Target, a BolA-like protein from Pichia: MFPSSSKRIASLIPTLRALPLRRFYSAPPSLDAAEKHIYEKLEKELEPLMLDVRDVSGGCGSMYAINIVSDKFNGISMVKQHRLVNSILKEEISGWHGLQLKTRANKK

Starting binder, a nanobody (VHH): QVQLVESGGGLVQAEGSLRLSCLVSGDSFSYAILGWYRQAPGKQREFVARIYANGDTRYADSVRGRFTISKDNSKKTLYLQMGSLQPEDTAVYYCRLLFADEYWGQGTQVTVSS

Modelled complex:
Amino acid sequence: MFPSSSKRIASLIPTLRALPLRRFYSAPPSLDAAEKHIYEKLEKELEPLMLDVRDVSGGCGSMYAINIVSDKFNGISMVKQHRLVNSILKEEISGWHGLQLKTRANKK
Amino acid sequence: QVQLVESGGGLVQAEGSLRLSCLVSGDSFSYAILGWYRQAPGKQREFVARIYANGDTRYADSVRGRFTISKDNSKKTLYLQMGSLQPEDTAVYYCRLLFADEYWGQGTQVTVSS
């Protein structure tokens, strides 16, 4: 048995460095089911370069922090970027007590 | 008070073409994510194509290379040019607008006969 055989995930780790052409082909494995649902919905609609989704209510599913960078936001104001996110997550947000939302365009 | 009005559906033979239009009211057209979806009988509504404010487009694999989404901001009109139509493309086609809320048109029937 090689010293790193149980962690032969190293072949996955180097490919993770190469993967972000489309940013996160799937949700990070540490997300719970509700976080994963939100993550995948945003991934599909916005194809973000960076996306972080976290339940900040201690697992109750009622308050979320979401951070998004996407070139789909280029040329539109931060208020309009938030309106786009709200429209994507309308059904989910209606059941939440709070949302901490950060958005940024990816324009040089 | 966003309204979406679709047109251009109809009956067409296989390998034929149609152009769908969606006229949008309101101020959000140029900022919104705009798209076409379709629903065949007994199936879930499925994604066909979308266009973003920055001009990027995306297509379902089943229509890539045959359909083209486009828009005209001055006319507030979204288009779907459908070519090489097959019987499997038979569905009600809906336009969608995402901005602040999600808005749908009433749909237009496309029927492709063999």
């Amino acid at each position: 048995m090689f010293p790193s055989s149980s962690k032969r995930i190293a072949s996955l780790i180097p490919t993770l460095r190469a993967l972000p052409l489309r940013r996160f082909y799937s949700a990070p494995p540490s997300l719970d089911a509700a976080e994963k649902h939100i993550y995948e919905k945003l991934e599909k609609e916005l194809e973000p370069l960076m996306l972080d989704v976290r339940d900040v209510s201690g697992g109750c599913g009622s308050m979320y922090a979401i951070n998004i960078v996407s070139d789909k936001f280029n040329g539109i104001s931060m208020v309009k970027q938030h309106r786009l996110v709200n429209s994507i997550l309308k059904e989910e947000i209606s059941g939440w007590h709070g949302l901490q939302l950060k958005t940024r365009a990816n324009k040089k | 008070q966003v309204q979406l009005v679709e047109s251009g559906g109809g009956l067409v033979q296989a390998e034929g073409s149609l152009r769908l239009s969606c006229l949008v009211s309101g101020d959000s057209f140029s900022y919104a994510i705009l798209g076409w979806y379709r629903q065949a009988p007994g199936k879930q509504r499925e994604f066909v194509a979308r266009i973003y404010a920055n001009g990027d487009t995306r297509y379902a694999d089943s229509v890539r290379g045959r359909f083209t989404i486009s828009k005209d901001n001055s006319k507030k009109t979204l288009y779907l040019q459908m070519g090489s139509l097959q019987p499997e493309d038979t569905a009600v086609y809906y336009c969608r607008l995402l901005f602040a809320d999600e808005y749908w048109g009433q749909g237009t029937q496309v029927t492709v006969s063999s």

The site is mostly helical. On the target, K44, E45, E47, D71 and K72 form a charged patch, while K80, R83, S87 and K90 lie near the hydrophobic I76, L46, L84 and I88. The nanobody meets it with its three binding loops, CDR1, CDR2 and CDR3. Residues are numbered sequentially along each chain, not by an antibody scheme.

Every structure and outcome here is a computer prediction, and none is a measurement. All mutations are in the binder. Each variant is built on and compared with the baseline, the best design so far, which at first is the starting nanobody.

## Variant 1

Problem: What happens with A53->K in CDR2 and R96->L in CDR3?

Solution: The variant ranks far lower, and the model cannot place it reliably. Binder A53 only grazes target I76, but R96 forms a salt bridge with target E45 that leucine cannot make. Losing that charge pair may matter, as may the larger residue at 53.

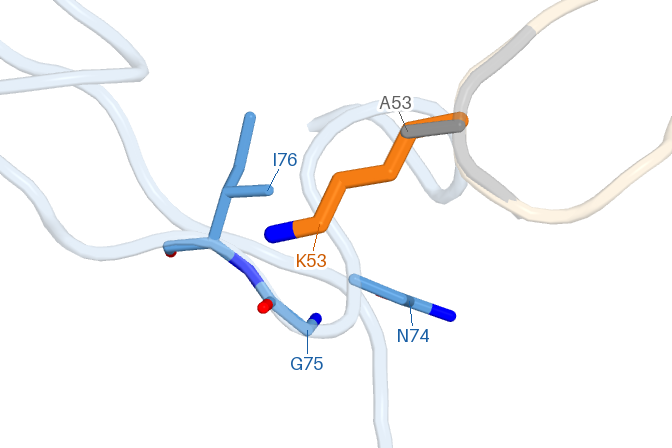
A53->K, overlaid on the baseline pose near target N74, G75 and I76, with the old side chain gray, the new one orange and the target's residues blue. Here and below, any dashes link polar atoms that lie close in one sampled model; the text counts only contacts that most of the models share.

## Variant 2

Problem: How does the design respond to Y31->S in CDR1, with F99->L and D101->Y in CDR3?

Solution: Predicted binding is much weaker, and the pose becomes uncertain. In the baseline, Y31 rests against target K80, F99 covers K80, R83 and L84, and D101 pairs with K90. Two aromatic rings and a charge go at once, so the cause cannot be singled out.

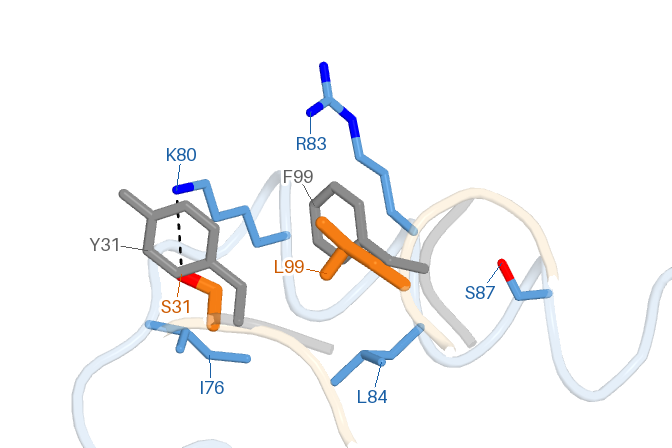
F99->L and Y31->S, with target I76, K80, R83, L84 and S87.

## Variant 3

Problem: What comes of rewriting CDR3 with L98->I, F99->P and A100->E?

Solution: The variant ranks higher and becomes the baseline. Residue 98 shifts its packing from target S87 to I88. P99 covers less than phenylalanine did, but keeps R83 and adds a backbone hydrogen bond to S87. E100 merely brushes S87, giving up alanine's backbone hydrogen bond with R83.

Elsewhere, binder Y31 gains contact with target L84 as I33 loses it, A53 settles against I76, and E102 replaces D101 as the partner of K90. Proline restricts the backbone and may favor this rearrangement, though the three mutations share the credit.

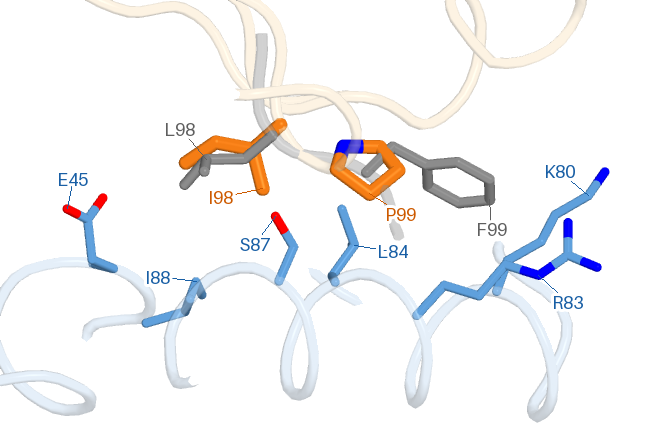
F99->P and L98->I, with target E45, K80, R83, L84, S87 and I88.

## Variant 4

Problem: Where do R50->K and Y52->D, both in CDR2, leave the ranking?

Solution: Much lower. K50 keeps arginine's hydrogen bond to the target's K44 backbone, adds one to the E45 backbone and pairs with E47. D52 loses tyrosine's hydrogen bond and packing at E45. It forms a salt bridge with target K72, but binder D56 loses its own, and D52 sits near the like-charged target D71. The new charge pairs apparently do not repay the lost ring and the repulsion.

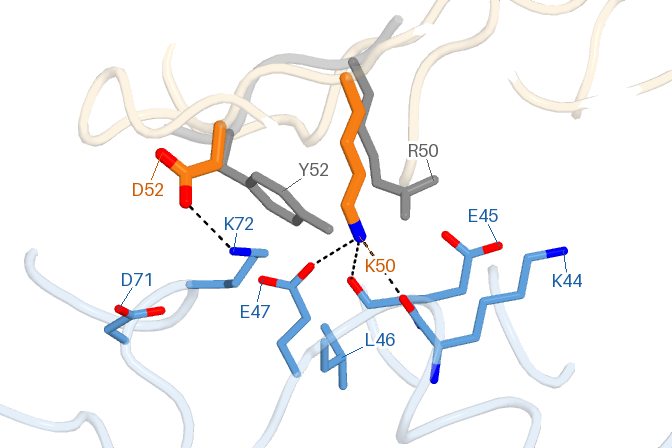
Y52->D and R50->K, with target K44, E45, E47, D71 and K72.

## Variant 5

Problem: What if all three loops change, through I33->V, R58->I and P99->F?

Solution: The combination is predicted to destabilize the complex severely, leaving no dependable pose. I33 has only faint contacts, whereas R58 pairs with target E47, which isoleucine cannot do. Phenylalanine serves at 99 in the starting design, but may suit the rewritten CDR3 less well.

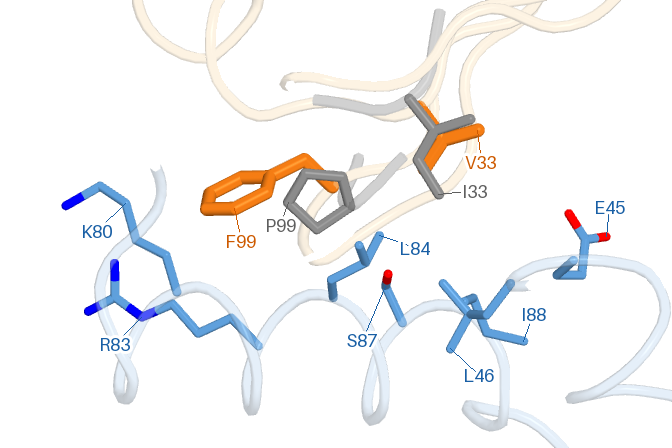
P99->F and I33->V, with target E45, K80, R83, L84, S87 and I88.

## Variant 6

Problem: How do R50->F in CDR2 and E100->D in CDR3 fare?

Solution: The pair ranks far worse, and its placement is unclear. A phenylalanine side chain cannot reproduce R50's hydrogen bond to the target's K44 backbone. That seems the likelier cause, since E100 hardly reaches S87 and aspartate keeps its charge.

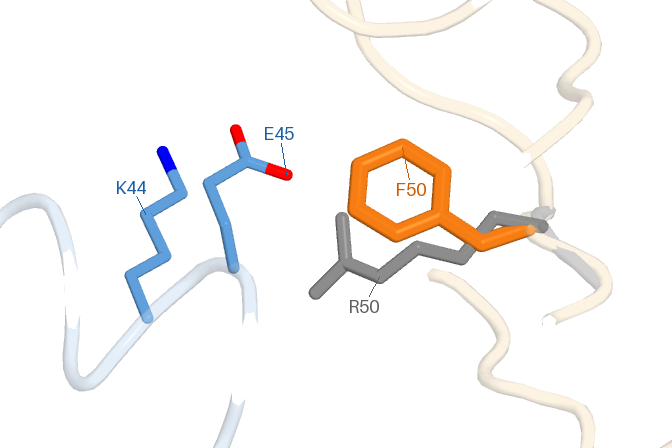
R50->F, overlaid on the baseline pose beside target K44 and E45.

## Variant 7

Problem: What is the effect of Y31->D, Y52->F and E100->K, one in each loop?

Solution: Predicted binding is far weaker, with no trustworthy pose. Y31 lies against target I76, K80 and L84, a largely greasy surface ill suited to aspartate. F52 keeps the ring but lacks the hydroxyl that can bond to the target's E45 backbone. The charge reversal at 100 may also contribute.

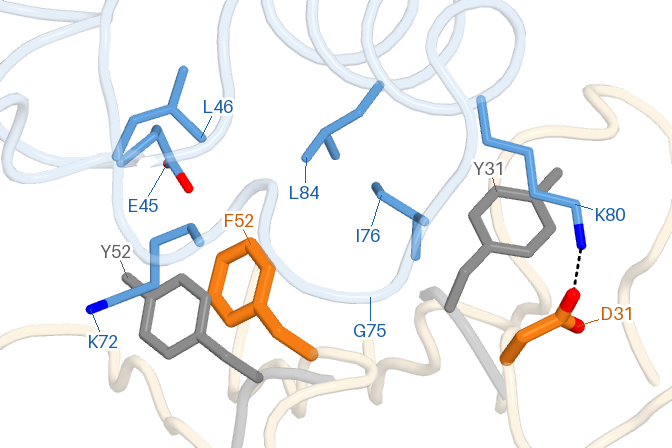
Y52->F and Y31->D, with target E45, K72, I76, K80 and L84.

## Variant 8

Problem: Does the ranking move with Y31->M and Y52->H, joined by D101->A in CDR3?

Solution: It falls sharply, and the model does not settle on a pose. Methionine is hydrophobic but has no flat face for target I76, K80 and L84. Histidine can donate a hydrogen bond, but may be too short to reach the target's E45 backbone. D101 has little direct contact to lose.

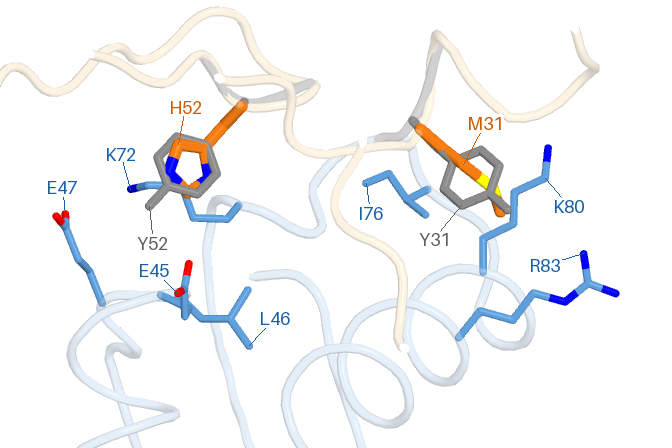
Y31->M and Y52->H, overlaid on the baseline pose with target E45, K72, I76 and K80.

## Variant 9

Problem: What follows from exchanging two CDR2 arginines, R50->H and R58->K?

Solution: The variant ranks much worse. H50 loses the hydrogen bond to the target's K44 backbone and only skims E45. K58 takes over that bond, keeps the salt bridge with E47 and packs against it. With so much preserved, the contacts do not fully explain the size of the drop.

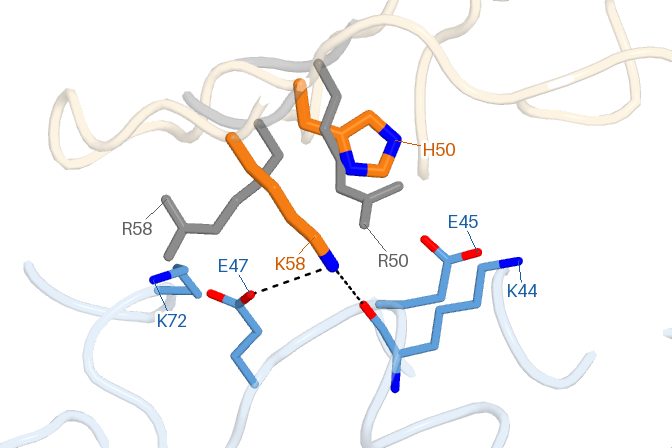
R58->K and R50->H, with target K44, E45, E47 and K72.

## Variant 10

Problem: How does the nanobody do with the branched side chains of Y31->T and Y52->I?

Solution: It ranks far below the baseline and cannot be positioned with confidence. Threonine probably cannot span target I76, K80 and L84 as Y31 does. Isoleucine offers neither Y52's broad face against E45 and K72 nor a side-chain hydrogen bond.

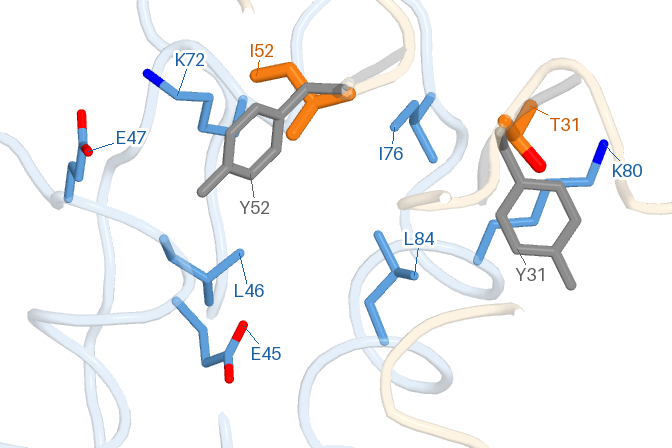
Y52->I and Y31->T, overlaid on the baseline pose with target E45, K72, I76, K80 and L84.

## Variant 11

Problem: What does moving an arginine within CDR2, by Y52->R and R58->G, do?

Solution: It is predicted to destabilize the complex greatly, and the pose is unresolved. Glycine removes the salt bridge with target E47. Arginine at 52 might pair with a target glutamate, but would also bring positive charge to where tyrosine leans on K72.

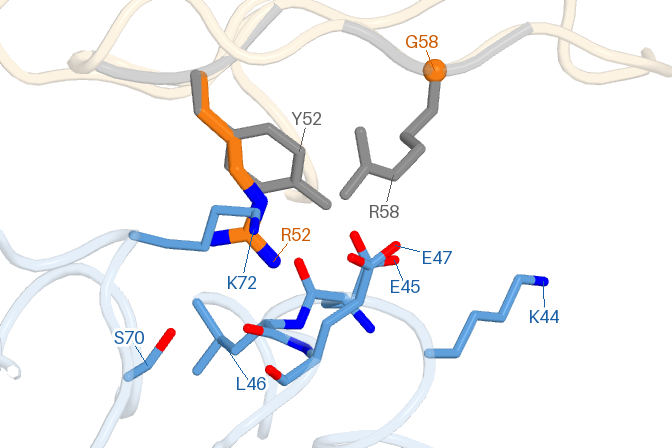
Y52->R and R58->G, overlaid on the baseline pose with target E45, E47 and K72.

## Variant 12

Problem: What results from Y31->E in CDR1, plus I98->N and D101->F in CDR3?

Solution: Predicted binding is much weaker, and no reliable pose emerges. Y31 and I98 supply packing against target I76, L84 and I88, and their polar replacements are probably poor partners for those side chains. F101 also replaces a charge with a bulky ring at the edge of the interface.

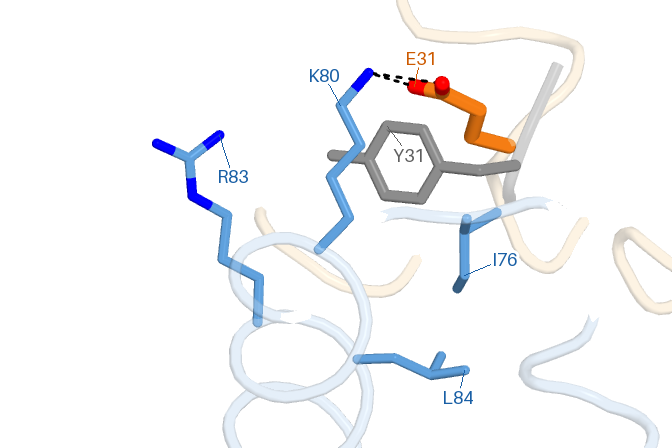
Y31->E, with target I76, K80, R83 and L84.

## Variant 13

Problem: How do I98->L and D101->F compare with the baseline?

Solution: They rank far lower, with an uncertain pose. I98 rests on target I88, and leucine is a similar residue already present in the starting design. Suspicion therefore leans toward F101, although D101's faint contact with target S87 does not explain such a loss.

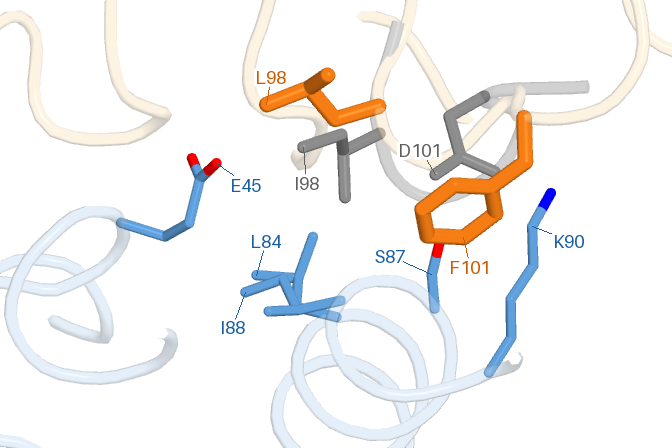
I98->L and D101->F, overlaid on the baseline pose with target L84, S87, I88 and K90.

## Variant 14

Problem: What happens when N54->T and D56->K in CDR2 accompany P99->E?

Solution: The ranking is far worse, and the model finds no convincing arrangement. N54 hydrogen-bonds to the target's D71 backbone, and threonine may not reproduce that geometry. D56 pairs with target K72, which lysine would be expected to repel. E99 also gives up the proline ring that lies against R83.

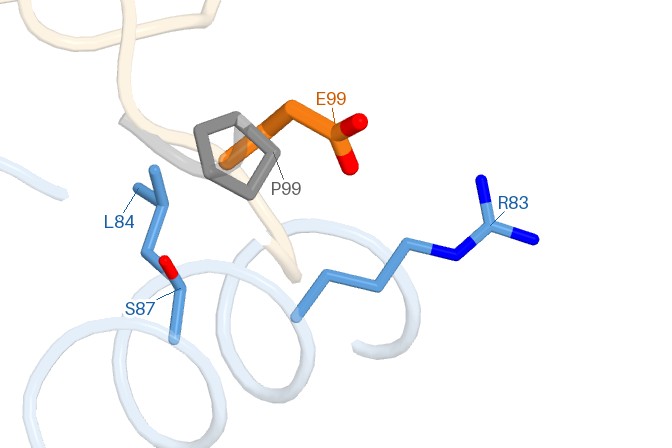
P99->E, overlaid on the baseline pose with target R83, L84 and S87.

## Variant 15

Problem: How do the rings introduced by Y31->H and R50->F perform?

Solution: This variant ranks much lower and has no well-defined pose. Histidine is smaller and more polar than tyrosine, and may cover target I76, K80 and L84 less well. As in variant 6, F50 removes the donor to the target's K44 backbone, so histidine's own effect is unknown.

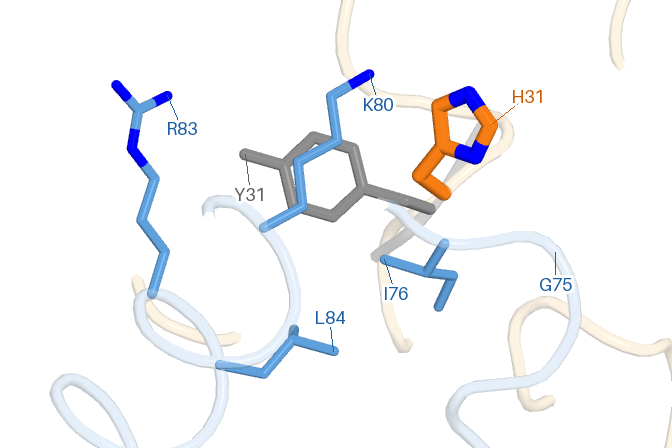
Y31->H, overlaid on the baseline pose with target I76, K80, R83 and L84.

## Variant 16

Problem: What if N54->D is combined with P99->F and E100->A, which restore two starting residues?

Solution: Predicted binding weakens greatly, and the placement is doubtful. Aspartate lacks the amide with which N54 can donate to the target's D71 backbone, and puts negative charge near that acidic residue. The reversions may also undo the CDR3 arrangement against target R83 and S87.

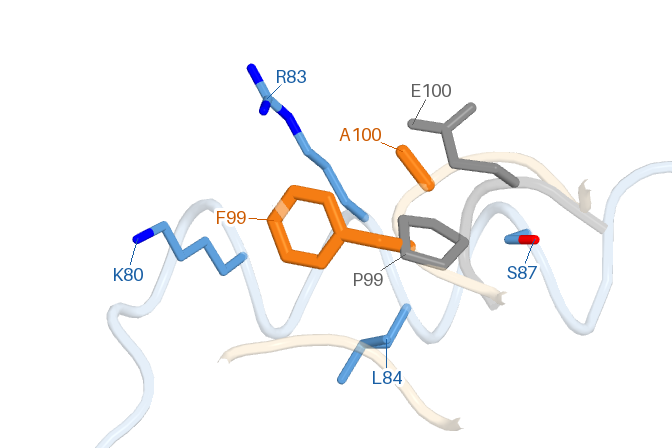
P99->F and E100->A, overlaid on the baseline pose with target K80, R83, L84 and S87.

## Variant 17

Problem: What is the outcome of Y52->W in CDR2 with I98->L in CDR3?

Solution: The pair is predicted to stabilize the complex, and becomes the baseline. W52 keeps the hydrogen bond to the target's E45 backbone and the packing against E45 and K72, and extends onto E47. Tryptophan offers a ring NH as a donor and a wider face for the carbon stretches of these charged side chains.

L98 trades packing on target I88 for light contact with E45, L84, S87 and I88, while binder I33 regains L84. Tryptophan is the more plausible source of the gain, but it is not tested alone.

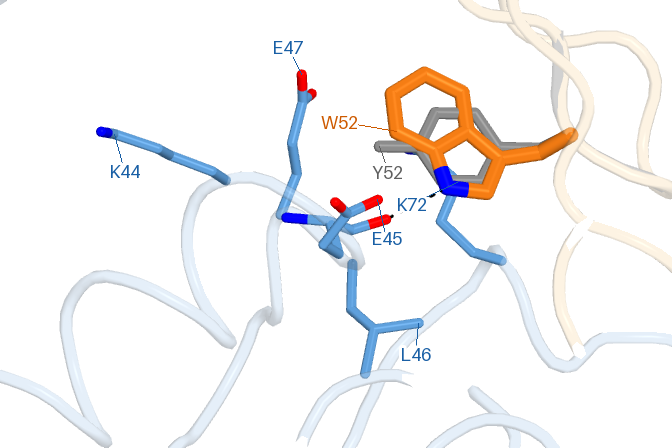
Y52->W, with the previous binder overlaid on the new pose beside target K44, E45, E47 and K72.

## Variant 18

Problem: How does the design take the conservative set W52->Y, R58->K and E102->Q?

Solution: It ranks far worse, and the pose is no longer dependable. Tyrosine shrinks the ring that reaches target E47, lysine alters the salt bridge to that same residue, and glutamine removes the charge paired with target K90. Since tyrosine serves in earlier baselines, the other two mutations probably contribute.

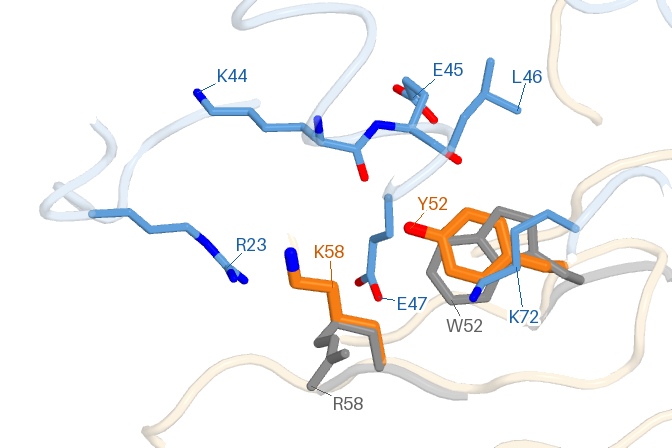
W52->Y and R58->K, overlaid on the baseline pose with target K44, E45, E47 and K72.

## Variant 19

Problem: What do L98->R, P99->L and D101->E do to CDR3?

Solution: The variant ranks lower, so the baseline stays. R98 pairs with target E45, hydrogen-bonds to S87 and packs against S87 and I88, while E101 pairs with K90. L99 keeps the backbone bond to S87 but loses proline's contact with R83.

Elsewhere, binder Y31 loses its hydrogen bond to target R83 and its packing on L84, and R50 loses its salt bridge with E45. The new contacts may simply displace more useful ones.

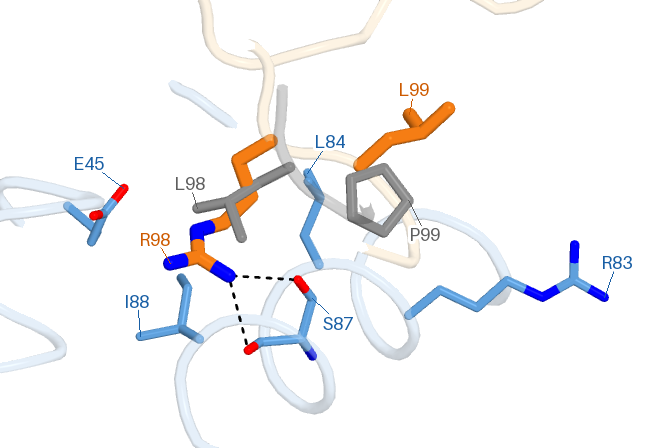
L98->R and P99->L, with target E45, R83, L84, S87 and I88.

## What this target wants

The best design overall is variant 17: QVQLVESGGGLVQAEGSLRLSCLVSGDSFSYAILGWYRQAPGKQREFVARIWANGDTRYADSVRGRFTISKDNSKKTLYLQMGSLQPEDTAVYYCRLLPEDEYWGQGTQVTVSS

It ranks far higher than the start, and its predicted interface is confident. It carries Y52->W, F99->P and A100->E, with position 98 back at leucine.

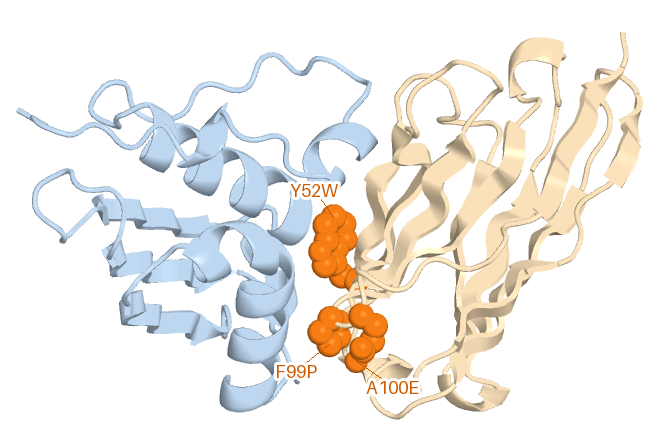
The final complex, with the target pale blue, the binder pale orange and the side chains that differ from the start as orange spheres.

Because the mutations come in groups, the preferences at single positions are inferences. At the target's charged patch, the predictions favor a large aromatic hydrogen-bond donor at binder position 52, with tryptophan lying across target E45, E47 and K72. Around it they favor arginines at binder positions 50, 58 and 96 for target E45 and E47. Binder N54 and R50 bond to the target backbone at D71 and K44, and D56 pairs with target K72.

On the other side, they favor binder Y31 against target I76, K80, R83 and L84, supported by the hydrophobic I33 and a small A53. In CDR3, they favor leucine or isoleucine at 98, proline at 99 against target R83 and S87, and an acidic residue within reach of target K90.

The predictions argue against shrinking the rings at 31 and 52, replacing the arginines, and adding negative charge near target D71 or positive charge near K72. New salt bridges are no guarantee of stronger predicted binding when they come at the expense of existing packing and hydrogen bonds.